Designing a helical minibinder for bacterial methionine--tRNA ligase

The binder covers a surface of bacterial methionine--tRNA ligase made of a lysine-rich loop, a short strand with exposed nonpolar side chains, and neighbouring loops that mix polar and greasy residues. The minibinder has 90 residues and lays two helices across this surface.

Target sequence: MSNDLPKQAETRSAAETLSPSVDSSEIVNAGTPAIQAAAQQADEQIDIELFGRVKLRVGQIESAEKIEKSKKLLKLQVNLGPTYGKRQILAGISQFYQPEELVGRKIVVVANLKPAKLMGEESQGMLLAASNQDLSVLNLVDPGQDLEVGSEVR

Starting binder sequence: HHLSRGERRIIENIIQILISILRILEQGEDIVFQMMDANENKKDEAQEEGNEEEVARIKKIIESLEEIYAALEDMEDIVMDMISILKELL

Backbone model:
Amino acid sequence: MSNDLPKQAETRSAAETLSPSVDSSEIVNAGTPAIQAAAQQADEQIDIELFGRVKLRVGQIESAEKIEKSKKLLKLQVNLGPTYGKRQILAGISQFYQPEELVGRKIVVVANLKPAKLMGEESQGMLLAASNQDLSVLNLVDPGQDLEVGSEVR
Amino acid sequence: HHLSRGERRIIENIIQILISILRILEQGEDIVFQMMDANENKKDEAQEEGNEEEVARIKKIIESLEEIYAALEDMEDIVMDMISILKELL
């Protein structure tokens, strides 16, 4: 399904969640547009600078193992090249991929995600995958096999 | 047997409800993961302080979170199976 973190945080500023303004003189009719804008920012647009802060790289899976206490999580050892090194990544893809078919596969990794500990293991990144709504299909995002490990994805 | 248009619509509506339940289960998994990570950090702090009583308490919390996560996985499997069965009727 998803990586060690169920999904990259798609955050809206909580400060922009509207509450009724307490001061009527402060409402120079900006309240109505602001209320509607805050409600509509669930899918806020981002600029290219924000996207550029997410560092995506081609990684290559070197090994994969099931995690005993989880039906969904696999523990992956992923090579991100000489700059980013080797990483352990937890990914909720066990229902769609057997460990042995993953070895050698190139994937797209979020290389600058804050590490987390889950199910007693550390996860140092997140792979990208696509799925449909009923979770009957999941595919790893494939950068192609002819790119060097550590290549930039943008 | 051939399903009527009314029967198809009912089955499709049930499938949409089940898909909504899958989304809720995934949200629950996200929350439990966040709680696991937060408690692992608290455990590390307690270990550095030498507070063995707090470490033991936090380990028990983490074990409970792992059990909750496994239960959410089981429910997700059941819902996915239900969707699959209903789709075979269409």

All structures and binding effects here are computed, not measured. Each design adds substitutions to the reference, the best binder so far, and is compared with it. Target residues are always marked as such; all others belong to the binder.

Q: Quick check on E40A with M80K: predicted gain, loss, or wash?

A: Gain, and this design becomes the reference. On helix 2, K80 keeps methionine's contact with target L135 and adds a hydrogen bond to target Q95. On helix 1, A40 rests against target K117 as the glutamate does, and the binder repositions. Lysine's greasy stem and polar tip plausibly suit its mixed surroundings, though either substitution could be responsible.

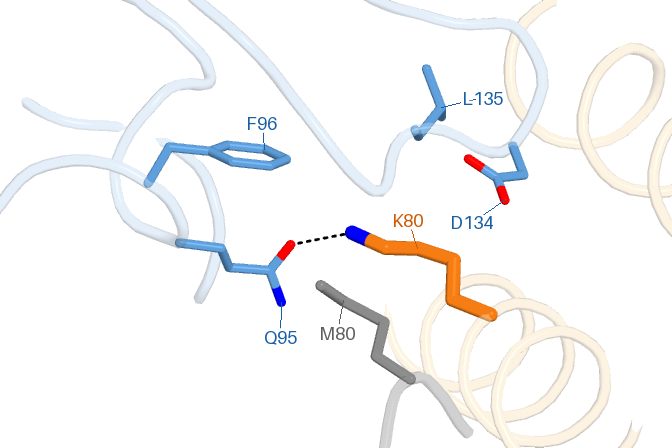
M80K is shown with the old side chain gray, the new one orange, and target Q95, F96, D134 and L135 blue. Throughout, dashed lines are the polar contacts of just the one model drawn; the text goes by what most predictions agree on, which may be fewer bonds.

Q: Is the E26K, E66A design predicted to be affinity-enhancing, affinity-reducing, or neutral?

A: Strongly affinity-reducing. K26 still meets target L135 and also reaches target M1, but A66 loses the salt bridge to target K69 and most contact with target M119. As the binder moves, target K72 trades its bonds with E29 and E73 for a salt bridge with D77. Removing the acid at 66 is a likely contributor.

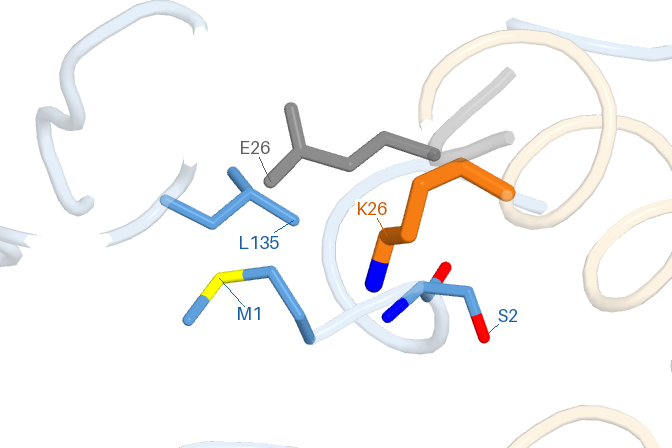
E26K is shown with target M1, S2 and L135.

Q: Is modelled binding better after R23L and D77E, or not?

A: Not better; about unchanged, so the reference stays. R23 only grazes target Q133, leaving leucine little to lose. E77 keeps the salt bridge to target K71 but drops the hydrogen bond to target Q95, which suggests that this bond is dispensable.

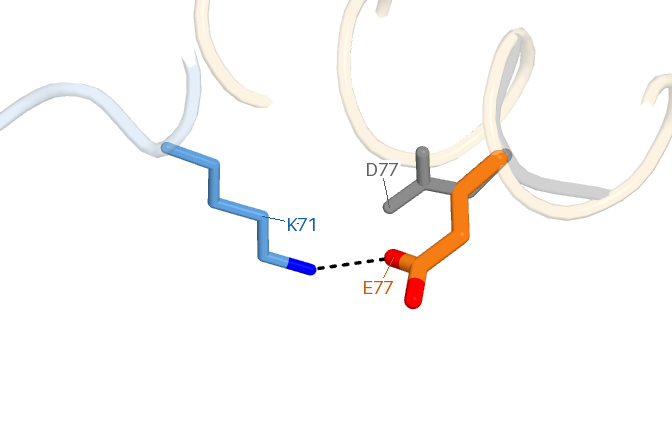
D77E is shown beside target K71, with the old binder overlaid on the new pose.

Q: Is the E73R, K80I design expected to bind better than the reference, worse, or the same?

A: Far worse. In the reference, E73 nestles against target S70, K71 and K72, hydrogen bonding to the serine and to the backbone of both lysines, while K80 bonds to target Q95. The new design cannot be placed reliably, so its contacts are unknown. Arginine probably suits this positive loop poorly, and isoleucine has no polar tip, but their effects cannot be separated.

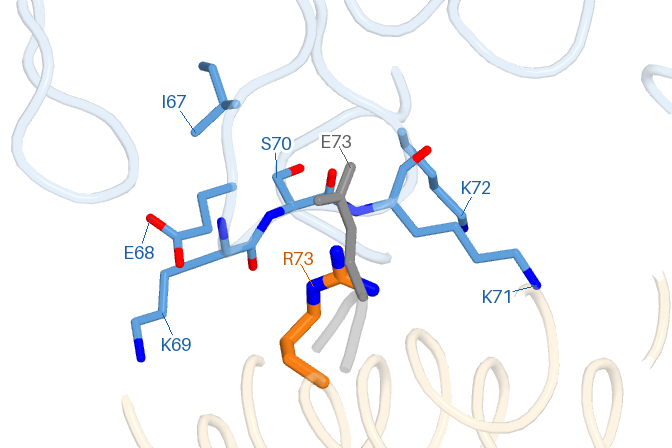
E73R is shown with the target stretch from I67 to K72.

Q: What is the prediction for R23N with A40Q: gain, loss, or wash?

A: Loss. N23 gives up a faint contact with target Q133, Q40 lies against target K117 as alanine does, and the binder settles differently. These contacts do not explain the decline.

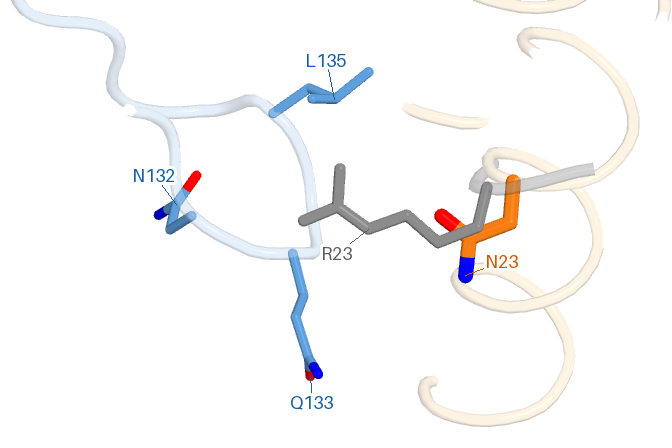
R23N is shown near target N132, Q133 and L135.

Q: How would you classify L22I, E76D and K87I together: affinity-enhancing, affinity-reducing, or neutral?

A: Affinity-reducing, by a large predicted margin. D76 retains the salt bridge to target K72. However, I87 cannot replace lysine's salt bridge to target D134, and I22 keeps target L135 while losing that same aspartate. I83 also leaves it as the binder moves, so the likely cost is letting go of this loop residue.

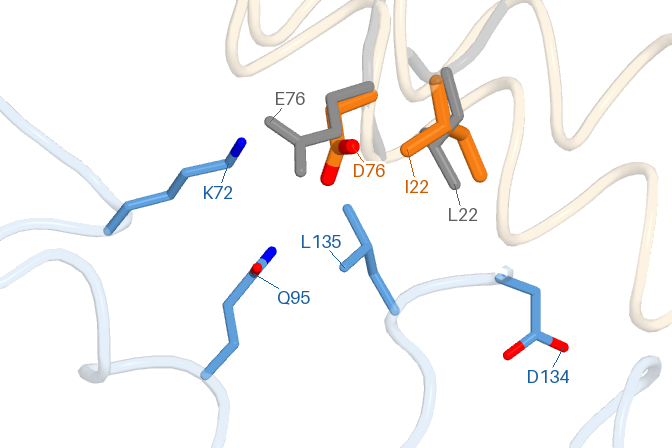
L22I and E76D are shown with target K72, Q95, D134 and L135, the old binder overlaid on the new pose.

Q: Do F33L, D77S and K80M improve computed binding, or not?

A: They leave it about the same, and none is kept. L33 holds target L118 but loses target L73, which Y69 picks up in an adjusted pose. S77 forfeits the salt bridge to target K71, and neither S77 nor M80 hydrogen bonds to target Q95, though M80 still meets target L135. Either these polar links matter little, or the new packing offsets them.

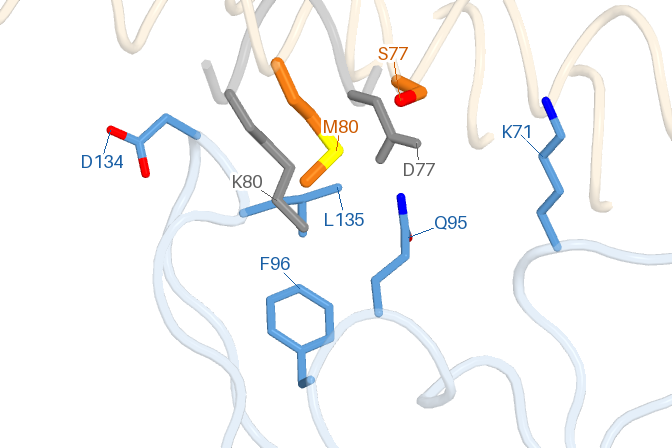
K80M and D77S are shown with target K71, Q95, F96, D134 and L135.

Q: With D37Y, D74P and E76A, is predicted binding better, worse, or the same?

A: Worse. Y37 exchanges aspartate's hydrogen bond to the backbone of target K117 for one to that of target K114, spreading over target L113, A116 and L118. The binder shifts, and I19, F33 and A40 lose target Q133, L73 and K117 respectively. P74 and A76 give up salt bridges to target K71 and K72, and proline may also strain helix 2, so several causes are possible.

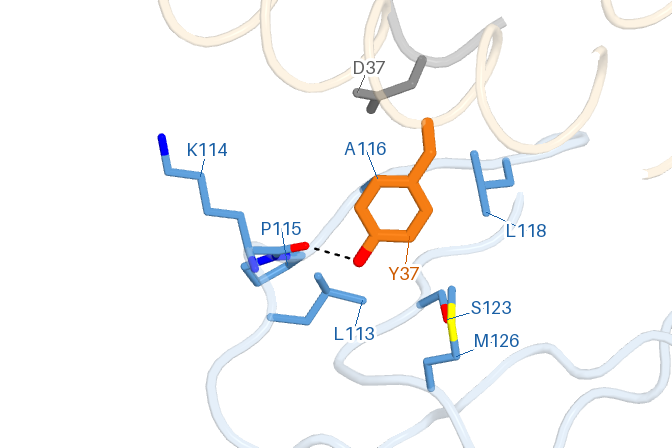
D37Y is shown with target L113, K114, P115, A116 and L118.

Q: Quick check on M36Q with E76K: gain, loss, or wash?

A: A predicted wash, so the reference stands. Q36 replaces packing against target M119 with a hydrogen bond to its backbone. K76 puts a positive charge beside target K72, which loses its salt bridges from positions 76 and 29 but gains one from D77. That neighbouring acid may cushion the charge reversal.

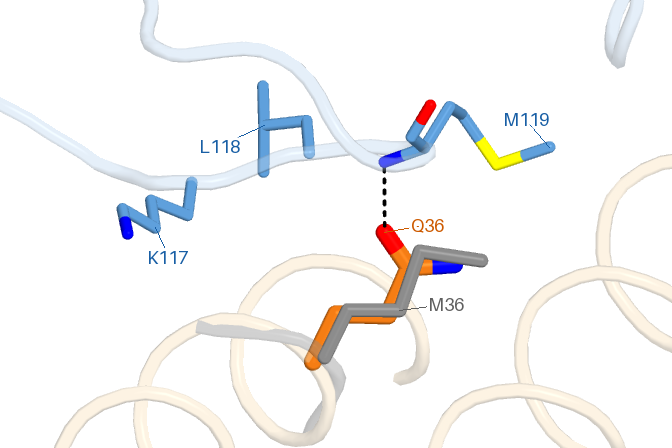
M36Q is shown with target K117, L118 and M119.

Q: Would you expect D37Y with K87H to enhance affinity, reduce it, or be neutral?

A: It reduces predicted affinity. Y37 again bonds to the backbone of target K114 instead of target K117, and H87 loses the salt bridge to target D134. In the altered pose, I19 leaves target Q133 and L22 leaves target D134. Tyrosine touches more of the target, but it may draw the binder out of register.

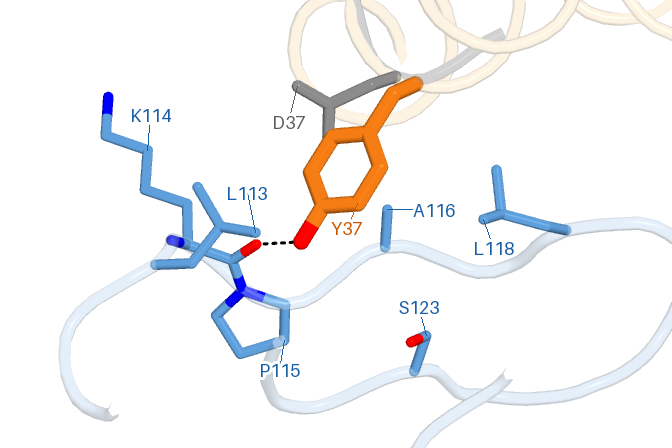
D37Y is shown with target L113, K114, P115, A116 and L118, the old binder overlaid on the new pose.

Q: Is computed binding better after L22W and R23T, or not?

A: It is far worse. W22 touches target L135 but no longer target D134, and T23 makes no lasting contact. The binder moves, taking E26 and K80 off target L135 and I83 off target D134. Since R23 has so little contact to lose, the bulky tryptophan is the likelier cause.

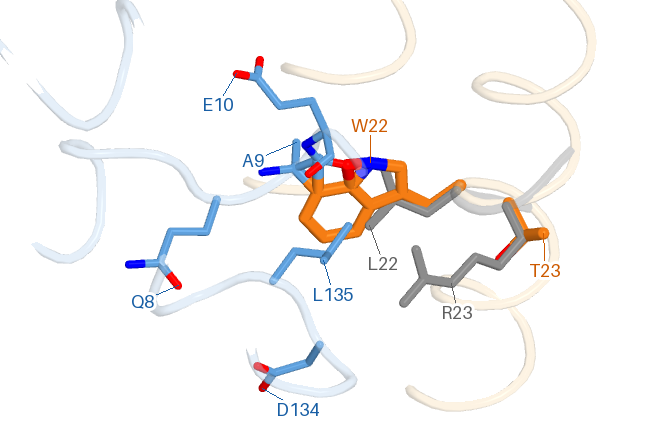
L22W and R23T are shown with target Q8, A9, E10, D134 and L135, the old binder overlaid on the new pose.

Q: Is the Q27E, E29Q, Y69S design better than the reference, worse, or the same in modelled binding?

A: Better, and it becomes the reference, retaining A40 and K80. Position 27 stays clear of the target, Q29 drops the salt bridge to target K72, and S69 only brushes target M119, where tyrosine makes full contact. Target K72 gains a salt bridge with D77 and loses its backbone hydrogen bond with E73. With mostly lost contacts on view, the gain has no clear explanation.

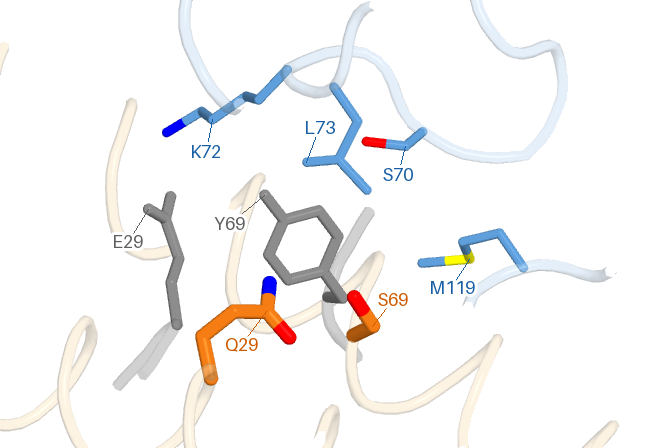
Y69S and E29Q are shown with target S70, K72, L73 and M119.

Q: Take S20A, M36Q and K60R together: predicted gain, loss, or wash?

A: Wash, and none is carried forward. Positions 20 and 60 do not engage the target in either form. Q36 swaps packing against target L118 and M119 for a hydrogen bond to the latter's backbone. The binder adjusts, bringing F33, E66 and S69 against target M119 while N41 loses its hydrogen bond to target K117, and these exchanges appear to balance.

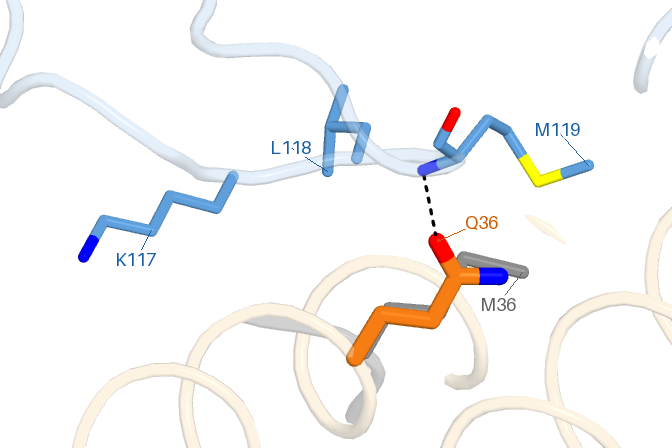
M36Q is shown beside target K117, L118 and M119.

Q: Is E66K with D74N affinity-enhancing, affinity-reducing, or neutral in the prediction?

A: Affinity-reducing. K66 loses the salt bridge to target K69 and lies against target M119, while N74 turns the salt bridge to target K71 into a hydrogen bond. E63 pairs with target K69 in the new pose, apparently without making up for the removal of acids facing this positive loop.

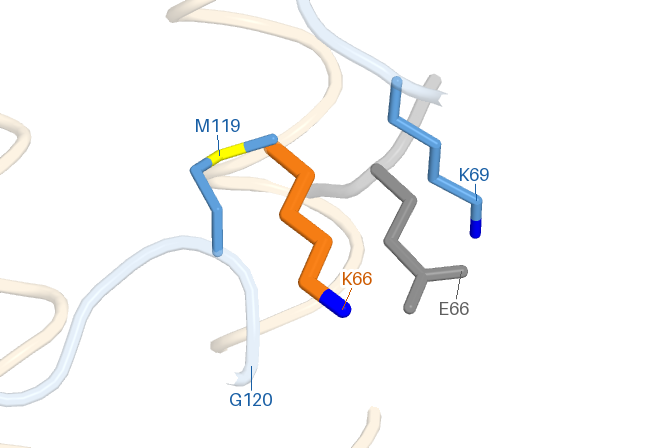
E66K is shown with target K69, M119 and G120.

Q: Should we expect better binding after L22V, D30V and K80R, or not?

A: No, the prediction is worse. The shorter V22 meets target L135 instead of target D134, and position 30 remains out of contact. R80 keeps the hydrogen bond to the backbone of target L135 but brings its positive charge near target K72. As the binder moves, I19, E26 and D77 lose target Q133, L135 and Q95 respectively. Poorer fit and repulsion may both contribute.

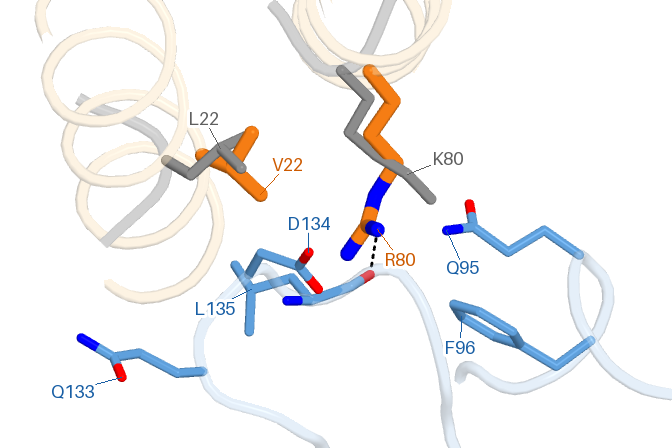
K80R and L22V are shown with target Q95, F96, Q133, D134 and L135.

Q: Does the E66M, E76W design come out better, worse, or the same in computed binding?

A: Far worse. M66 touches target K69 and M119, and W76 spreads across target K72, Q95, F96 and L135. Yet their salt bridges to target K69 and K72 vanish, as does the backbone-to-backbone hydrogen bond between D37 and target K117. Because an earlier design tolerates E76K, the lost acid at 66 or the bulk at 76 seems a likelier cause than the lost acid at 76.

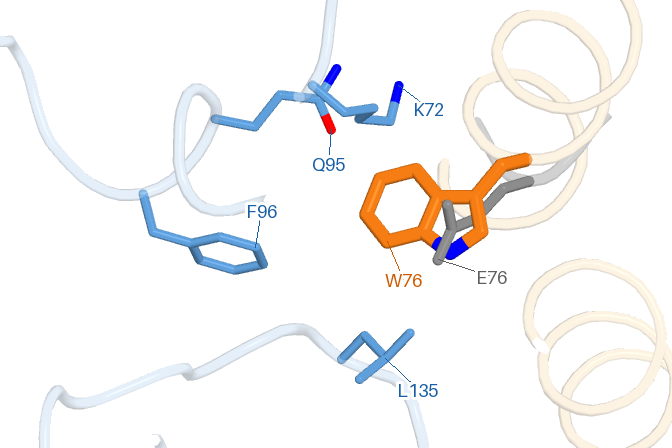
E76W is shown with target K72, Q95, F96 and L135.

Q: Quick check on I24A, F33Y and I83K: predicted gain, loss, or wash?

A: Loss. Position 24 stays off the interface, and Y33 keeps phenylalanine's contacts with target L73 and L118. K83 replaces packing against target D134 with a salt bridge and a hydrogen bond to its backbone. However, the binder repositions, and I19, L22 and E26 lose target Q133, D134 and L135 respectively, which may outweigh the new bonds.

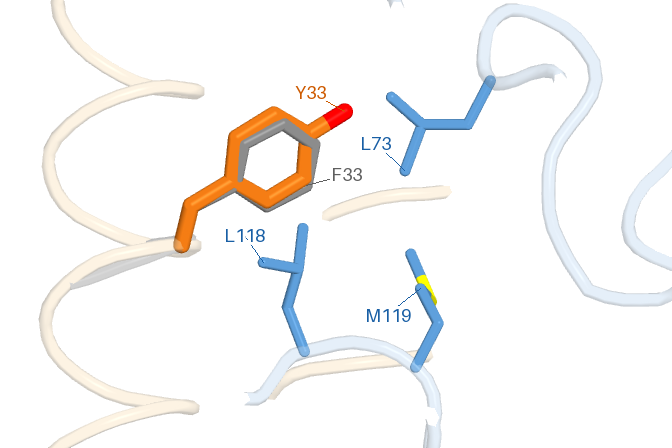
F33Y is shown with target L73, L118 and M119, the old binder overlaid on the new pose.

The best design overall carries Q27E, E29Q, E40A, Y69S and M80K. It is predicted to bind far better than the starting binder, and its interface is modelled with confidence.

Final binder sequence: HHLSRGERRIIENIIQILISILRILEEGQDIVFQMMDANANKKDEAQEEGNEEEVARIKKIIESLEEISAALEDMEDIVKDMISILKELL

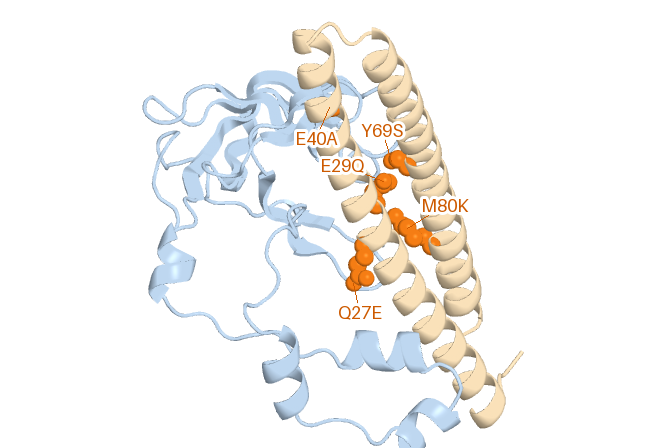
The final complex is shown with the target pale blue, the binder pale orange, and side chains that differ from the start as orange spheres.

Against the target loop from K69 to K72, the predictions favor an acidic face on helix 2. E73 hydrogen bonds into the loop, E66 pairs with target K69, and D74 pairs with target K71. Every design replacing one of these fares worse, although always alongside other substitutions. E76 and D77 add salt bridges but seem more forgiving.

Along the target stretch from A116 to M119, the predictions favor a nonpolar side chain at 33, methionine or glutamine at 36, and aspartate at 37 to bond with the backbone of target K117. A small A40, a polar N41 and an acidic D44 surround that lysine. At the target loop from Q133 to L135, they favor close packing by I19, L22, E26 and I83, with lysine at 87 to pair with target D134 and a long, flexible side chain such as lysine at 80.

The predictions argue against arginine at 73, proline at 74, large aromatics at 22, 37 or 76, and even modest reshaping of L22, though none of these is tested alone. Extra contacts at one position often come with losses elsewhere, so the favored binder keeps both of these loops and the strand engaged together.